# An antibody Fv against a Lar family restriction alleviation protein

The starting design was a 239-residue antibody Fv set against a small bacterial restriction alleviation protein of the Lar family.

Target sequence: MDILESCPFCGSQHAKSSEVDIGGWMVECMDCHATGPMGRTEALSVTAWNRRHRQTPVHSQSVATAA

Starting design: VH: QVQLVQSGAEVKKPGSSVKVSCKASGGTSRTYWFGWVRQAPGQGLEWVGSVFPRFGIINYARKFQGRVTITADKSSNIAYMELTSLRFEDTAVYYCARTERTTIVTAGKRQYSYKDVWGQGTTVTVSS VL: QSALTQPPSASGSPGQSVTISCTGTYNDIGYGFSLSWYQQHAGKVPKLMIFEVSKRPSGVPDRFSGSKSGNTASLTVSGLQAEDEADYYCSSREYEGNVQVFGGGTKLTVL

Computed backbone of the complex, before any changes:
């Protein structure tokens, strides 16, 4: 099972993955209560939580594309 | 520690309805669900349905679809199962169970918070 | 009519290992890891022994173990003891139906 990444909203490393439907798992941040997409297994809920949008570092970003 | 107490035994006539309650006490988690399982005399376990109170998610076994209604009152921590149009073969002990399947992660360390607590059972007898 | 097939009985002598099978389909056992095992002593409520195929709840001895291969799950009780005499049920979720199913149960006798 993948390592659960920190919360993308508050940075917390304190989260839970819970069965919230029969065969439906969801990660929730225990500090800000943000929730990730549902997965059919615990492992898939962690994968879904980790599949967040990530910002390209500023110094590697083209000036033309930022206009 | 979670404890489940079910309503008392019922004797019903064919064609009538029964409503069994299951009250949970002692738990603080909001990520749990109630399952209803019955066991006819000398027979195995049979799943009836479930409710997840936080999101209002309800599932029924196909055999009981149309005759069973499962509800929960999350403020009082009580689940209910109502079975209508009772038949002789509905004679069984009806169990509720409260299930929590949660993995807690703190700074990369995993803890299982897995709880599976059963009520004492409610005997429902259907006789004429 | 059970969706999961278990042998109706199993037996072993104290100290031996006994394996109880639970056979279903891809939809309930083959896909995912939702398979559980319950123990029920005569006149008692069921107790969860194994969840997610092979995980043990706190307080369940490690001589109880679970596994699966294809559409068949197995509960193995090693170092068999007299108190292991009970009925054992497998249970799983169906992948497409959001329902739970039970096996027909296996009566384990300790000789």
């Amino acid at each position: 099972m993948d390592i659960l990444e920190s919360c993308p909203f508050c940075g917390s490393q304190h989260a839970k993955s819970s069965e919230v439907d029969i065969g439906g798992w969801m990660v929730e941040c225990m500090d800000c209560h943000a929730t990730g997409p549902m997965g059919r297994t615990e492992a898939l809920s962690v994968t879904a939580w980790n599949r967040r949008h990530r910002q390209t570092p500023v110094h590697s970003q083209s000036v033309a594309t930022a206009a | 520690q979670v404890q489940l107490v079910q309503s008392g035994a019922e004797v019903k006539k064919p064609g009538s309805s029964v409503k069994v309650s299951c009250k949970a006490s002692g738990g603080t988690s909001r990520t749990y669900w109630f399952g209803w399982v019955r066991q006819a005399p000398g027979q195995g376990l049979e799943w009836v349905g479930s409710v997840f109170p936080r999101f209002g998610i309800i599932n029924y076994a196909r055999k009981f679809q149309g005759r069973v209604t499962i509800t929960a009152d999350k403020s009082s921590n009580i689940a209910y199962m109502e079975l209508t149009s009772l038949r002789f073969e509905d004679t069984a002990v009806y169990y509720c169970a409260r299930t929590e399947r949660t993995t807690i992660v703190t700074a990369g360390k995993r803890q299982y918070s897995y709880k599976d607590v059963w009520g004492q059972g409610t005997t429902v007898t259907v006789s004429s | 009519q059970s969706a999961l097939t278990q042998p109706p009985s199993a037996s072993g002598s104290p100290g031996q290992s006994v394996t109880i099978s639970c056979t279903g389909t891809y939809n309930d056992i083959g896909y995912g890891f939702s398979l559980s095992w319950y123990q029920q002593h005569a006149g008692k409520v069921p107790k969860l022994m194994i969840f997610e195929v092979s995980k043990r709840p706190s307080g369940v001895p490690d001589r109880f173990s679970g596994s699966k291969s294809g559409n068949t799950a197995s509960l193995t009780v090693s170092g068999l003891q007299a108190e292991d005499e009970a009925d054992y049920y497998c249970s799983s979720r169906e992948y497409e139906g959001n329902v739970q199913v039970f096996g027909g149960g296996t009566k384990l006798t300790v000789l």

The structures and binding effects described here are model predictions, and experiments might show something different. Numbering is sequential along each chain, with antibody residues marked heavy or light.

Heavy CDR-H3 lay alongside a target strand, pairing the backbones of heavy R101, T103, V105 and A107 with target E19, S17, A15 and Q13, respectively. CDR-H2 covered target V20 and D21. Salt bridges joined heavy R54 to target E28, heavy R110 to target E42 and light R93 to target E19, while CDR-L3 also reached target R40.

## 1. Light N98V

Light N98, in CDR-L3, hydrogen-bonded to target R40. With valine in its place, computed binding went down sharply. The complex could not be modelled reliably, so there were no new contacts to inspect. Valine's side chain cannot hydrogen-bond, which probably suited this charged neighborhood poorly.

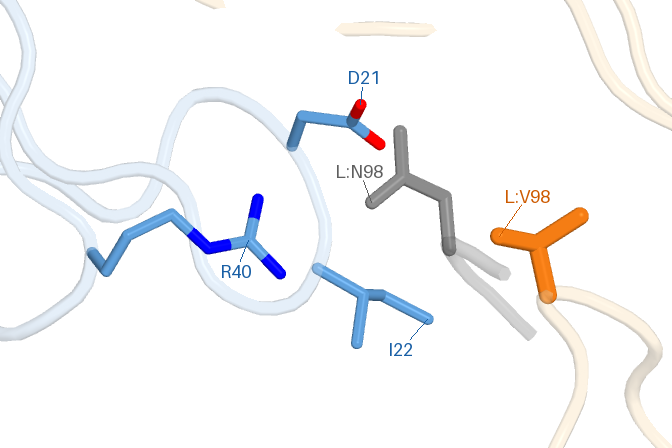
Light N98V, with the old side chain in gray, the new one in orange and target D21, I22 and R40 in blue. Here and below, any dashes link polar atoms that lie close in one sampled model; the text follows the consensus of the predictions, so the two can differ.

## 2. Heavy F55L and light E52S

Heavy F55, resting against target V20, became leucine. Light E52, which touched target W25 and sat near the like-charged E42, became serine. Predicted binding was much weaker, and the Fv's placement was uncertain. Lost packing may have outweighed any relief of charge repulsion, though either mutation could have been responsible.

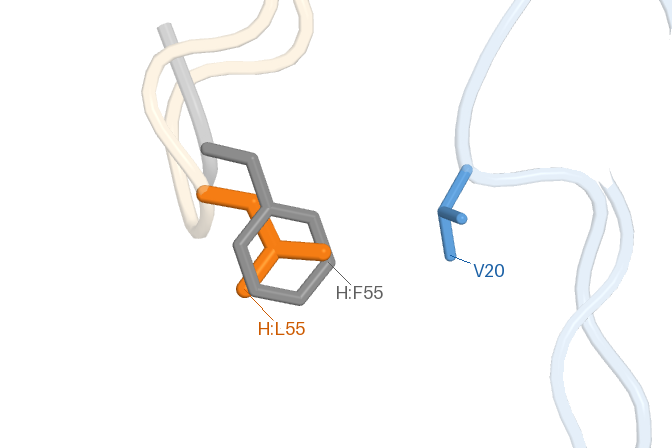
Heavy F55L beside target V20.

## 3. Heavy R110H

Heavy R110, in CDR-H3, formed a salt bridge with E42 on the target's helix and a hydrogen bond to the backbone of target D2. Histidine here was predicted to diminish binding greatly. No dependable pose emerged, but a shorter, mostly neutral side chain would be unlikely to preserve that bridge.

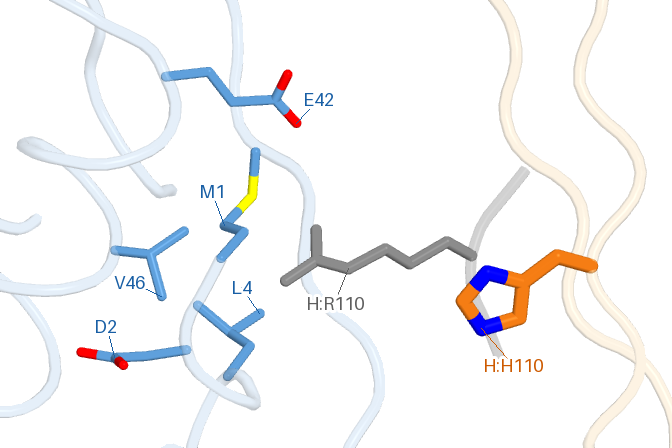
Heavy R110H superimposed on the earlier pose, with target M1, D2, L4, E42 and V46.

## 4. Heavy N59S and light Y95L

Serine replaced heavy N59, which hydrogen-bonded to target D21, and leucine replaced light Y95, whose backbone bonded to target R40. Predicted affinity was far lower, with no settled arrangement of the complex. Serine may have fallen short of the aspartate, or losing the tyrosine may have disturbed CDR-L3.

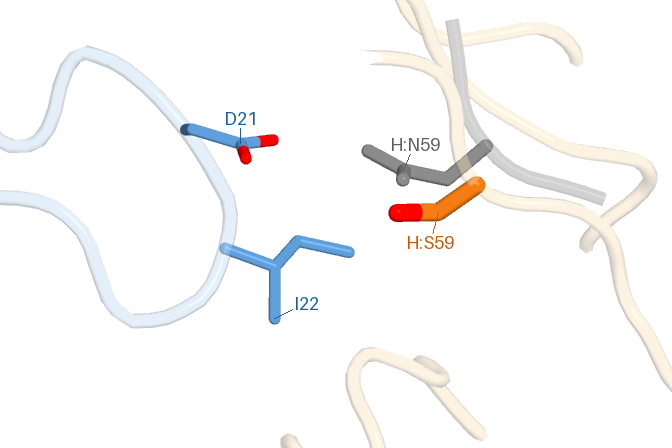
Heavy N59S near target D21 and I22.

## 5. Heavy F52V and heavy R101K

This design put valine at heavy F52, which lay against target V20, and lysine at heavy R101, the backbone partner of target E19. Computed binding fell steeply, and the docking was too uncertain to interpret. Since lysine retains the charge and could pair its backbone in the same way, the missing ring is a plausible but unproven cause.

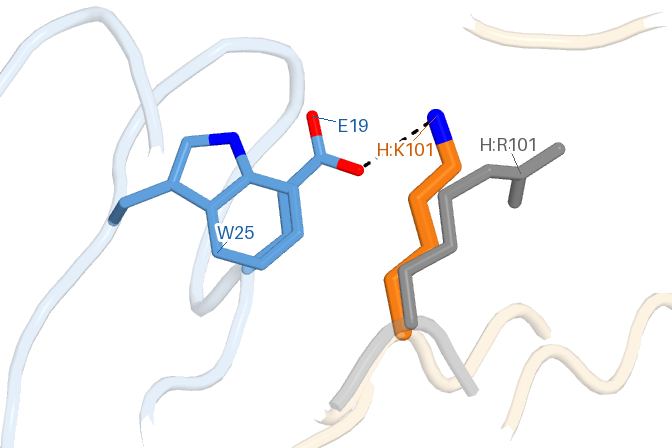
Heavy R101K with target E19 and W25.

## 6. Heavy R54I and heavy T106A

Heavy R54, salt-bridged to target E28 but close to the positive K16, became isoleucine. Heavy T106, which both touched and hydrogen-bonded to target H14, became alanine. The pair was predicted to diminish binding severely and gave no trustworthy complex. Each mutation removed a bonding polar group, and either loss might have mattered.

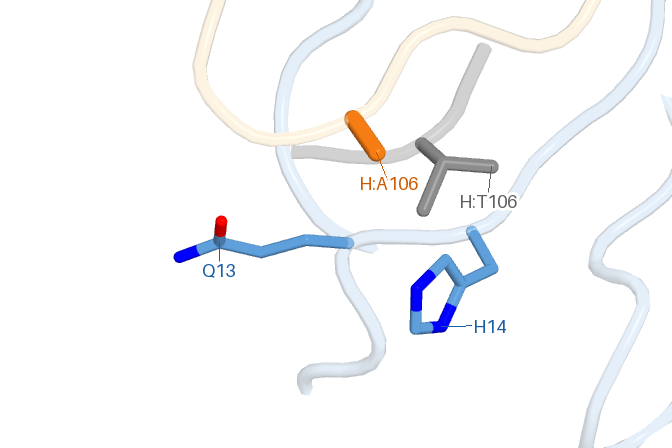
Heavy T106A next to target Q13 and H14.

## 7. Heavy R101L

Heavy R101, paired through its backbone with target E19, was changed alone to leucine. Predicted binding was far weaker. The pairing survived and leucine settled against target W25, so the contacts do not explain the drop. Possibly a purely hydrophobic side chain was a poor neighbor for the acidic target E19.

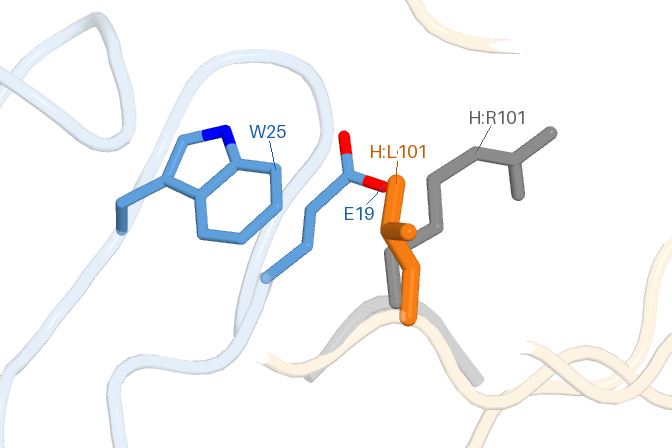
Heavy R101L with target E19 and W25.

## 8. Heavy T106G

Glycine replaced heavy T106, removing the side chain that met target H14. Computed binding went down by a wide margin, and the Fv could not be placed with confidence. Threonine probably contributed both its contact with the histidine and a β-branched shape that favors an extended backbone, neither of which glycine or alanine supplies.

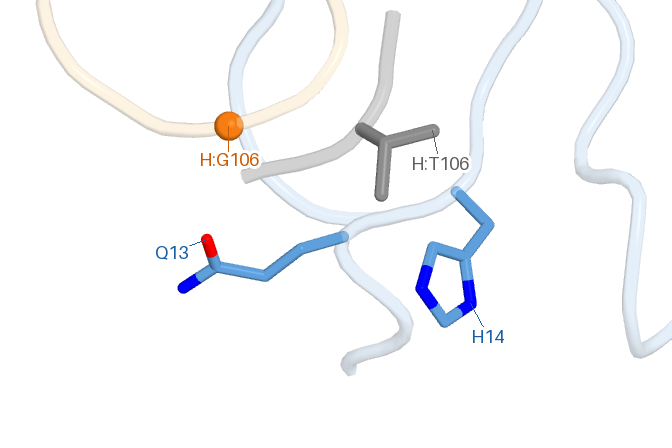
Heavy T106G next to target Q13 and H14.

## 9. Heavy N59T and light V99L

Heavy N59, the hydrogen-bond partner of target D21, became threonine, while light V99, which only grazed target I22, became leucine. Predicted affinity was much lower, and the pose remained unresolved. Like serine, threonine may lack the reach of asparagine, although neither was tested alone.

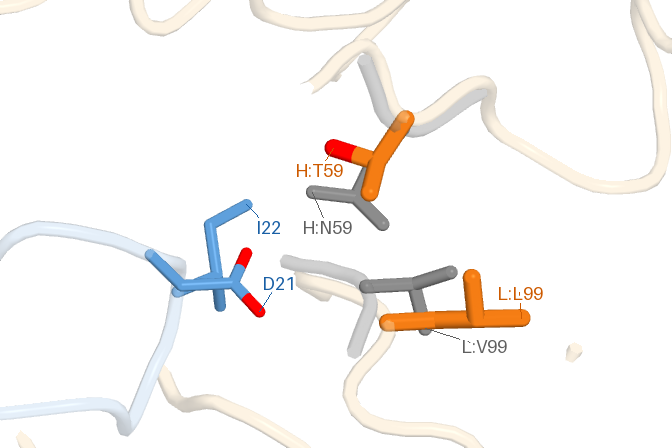
Heavy N59T and light V99L superimposed on the earlier pose, with target D21 and I22.

## 10. Heavy T102L and heavy I104T

Heavy T102 contacted target K16 and hydrogen-bonded to S18, and heavy I104 brushed target H14, A15, K16 and M30. Changing them to leucine and threonine, respectively, made predicted binding much weaker, so the starting sequence remained the working design.

Heavy L102 leaned on target S18 without a hydrogen bond and no longer packed against K16, while heavy T104 met target M30. Covering the serine hydroxyl without offering it a partner may have been costly, but the two effects cannot be separated.

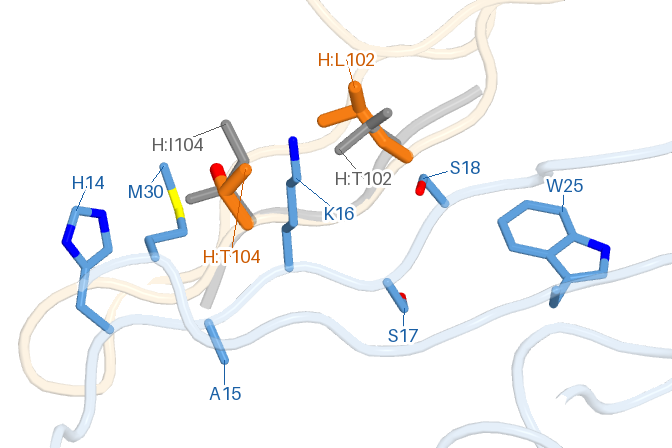
Heavy T102L and I104T along target H14 to S18, with W25 and M30.

## 11. Heavy F52Y and heavy A107R

Heavy F52, against target V20, became tyrosine, and heavy A107, backbone-paired with target Q13, became arginine. Computed binding went up, and both mutations entered the working design.

Heavy Y52 kept an aromatic ring on target V20. Heavy R107 retained the backbone bond and added packing against target Q13, although heavy R110 lost its bond to target D2. The extra contact at the end of the paired strand may have helped, but tyrosine could share the credit.

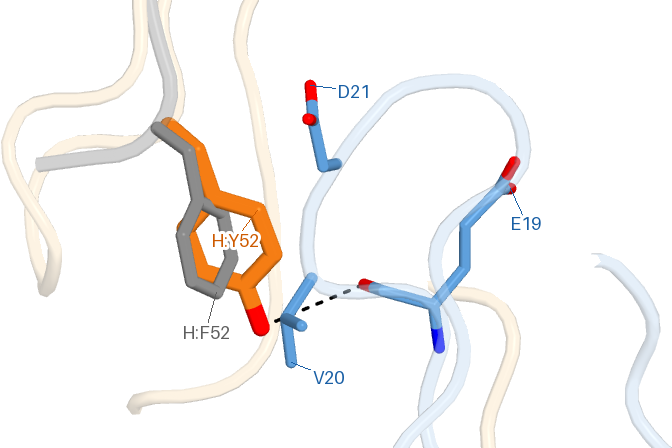
Heavy F52Y beside target E19, V20 and D21.

## 12. Heavy R101H

In the new working design, heavy R101 lay against target E19 and W25 and formed a salt bridge with E19 alongside the backbone bond. Histidine was predicted to boost binding, and it was carried forward.

Heavy H101 preserved the pairing and packing, exchanging the salt bridge for a hydrogen bond. Elsewhere, light Y31 met target T41, heavy N59 lost its bond to target D21, and heavy T102 traded its target K16 contact and S18 hydrogen bond for packing on S18. A compact polar ring may suit this spot because it can both lie against tryptophan and bond to glutamate, whereas leucine offers only packing and arginine and lysine are more flexible.

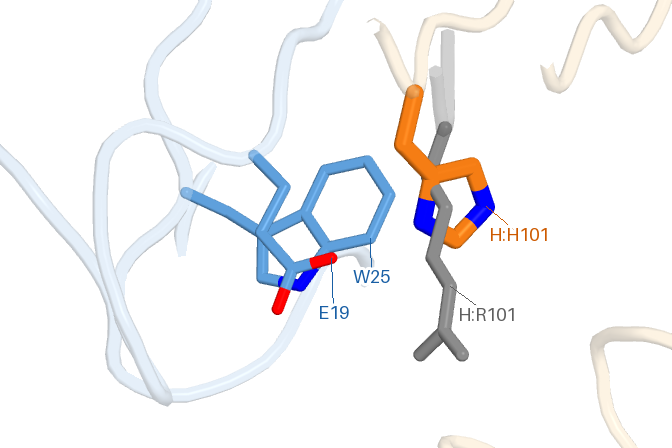
Heavy R101H with target E19 and W25.

## 13. Heavy T103V and light N98R

Heavy T103, backbone-paired with target S17 and hydrogen-bonded to E42, became valine. Light N98, by now only skimming target I22 and R40, became arginine. Predicted affinity was higher, and this became the working design.

Valine, similar in shape to threonine, kept the strand pairing and rested against target E42, while light R98 formed a salt bridge with target D21. Hydrogen bonds from heavy N59 to target D21 and heavy T106 to target H14 reappeared. Packing was lost between heavy I104 and target M30, and between light Y31 and target T41. The new charge pair, which valine at light 98 could not have made, is an attractive explanation, though it was not isolated.

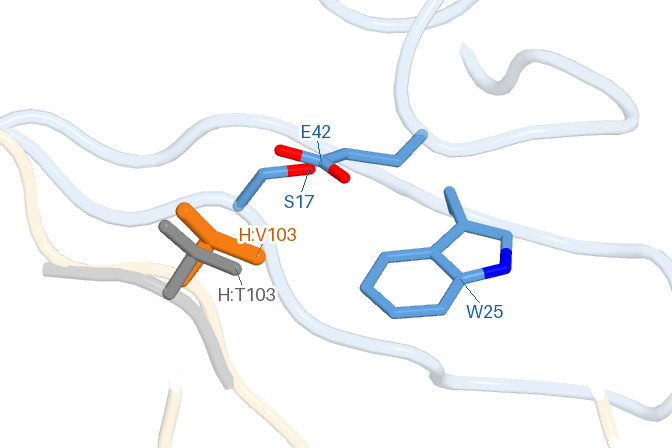
Heavy T103V among target S17, W25 and E42.

## 14. Heavy I57M and light R98Q

Methionine replaced heavy I57, which touched target D21, and glutamine replaced light R98, salt-bridged to the same aspartate. Predicted binding was essentially unchanged, and the working design stayed as it was.

Heavy M57 maintained the contact. Light Q98 hydrogen-bonded to target D21 and the I22 backbone, and also packed against I22. Heavy Y52 gained contact with target E19 and I22, while heavy H101 lost its packing on E19. Neutral hydrogen bonds could apparently stand in for the salt bridge, at least alongside the methionine.

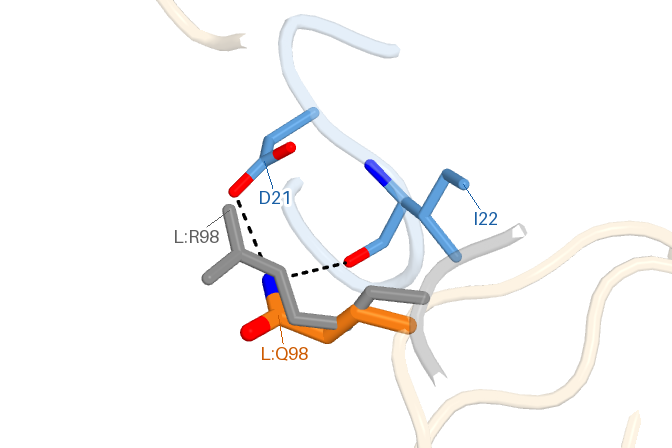
Light R98Q near target D21 and I22.

## 15. Heavy W33H and light V99W

Heavy W33, in CDR-H1, lay against target E19 and became histidine. Light V99, at the fringe of target I22, became tryptophan. Computed binding dropped heavily, and neither mutation was kept.

Heavy H33 scarcely reached target E19, and light W99 made no better contact with target I22. Heavy H101 lost its side-chain hydrogen bond and packing with target E19, and heavy R30 lost a salt bridge to target E28. New packing by heavy Y52 on target E19 and light R98 on target D21 did not compensate. The large heavy-chain ring may have organized the site around E19, or the added light-chain bulk may have disturbed it.

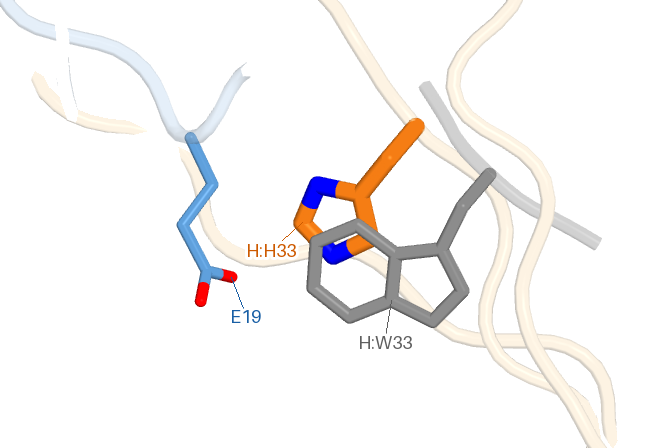
Heavy W33H beside target E19.

## The resulting design and what the target wants

Design 13 was the best overall, with predicted binding far stronger than at the start and a confidently modelled interface. It carried heavy F52Y, R101H, T103V and A107R, together with light N98R.

Final design: VH: QVQLVQSGAEVKKPGSSVKVSCKASGGTSRTYWFGWVRQAPGQGLEWVGSVYPRFGIINYARKFQGRVTITADKSSNIAYMELTSLRFEDTAVYYCARTEHTVIVTRGKRQYSYKDVWGQGTTVTVSS VL: QSALTQPPSASGSPGQSVTISCTGTYNDIGYGFSLSWYQQHAGKVPKLMIFEVSKRPSGVPDRFSGSKSGNTASLTVSGLQAEDEADYYCSSREYEGRVQVFGGGTKLTVL

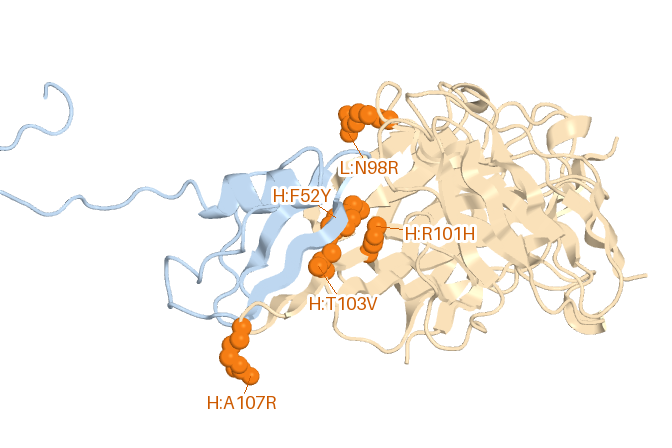
The whole final complex, with the target in pale blue, the Fv in pale orange and side chains that differ from the start as orange spheres.

The predictions favor an extended CDR-H3 whose backbone pairs with the target from Q13 to E19. Along it, the clearest preferences, each tested alone, are histidine at heavy 101 for target E19 and W25, threonine at heavy 106 for target H14, and arginine at heavy 110 for target E42. Valine at heavy 103 and arginine at heavy 107 were favored only in combination with other mutations.

Around that strand, the predictions favor a long polar side chain at light 98, arginine or glutamine, that can reach target D21. On the weaker evidence of paired mutations, they also favor large aromatics at heavy 33, 52 and 55 over target E19 and V20, asparagine at heavy 59 for target D21, and arginine at heavy 54 for target E28. They argue against shrinking those aromatics, trimming heavy 106 or 110, and placing purely hydrophobic side chains at heavy 101 or light 98.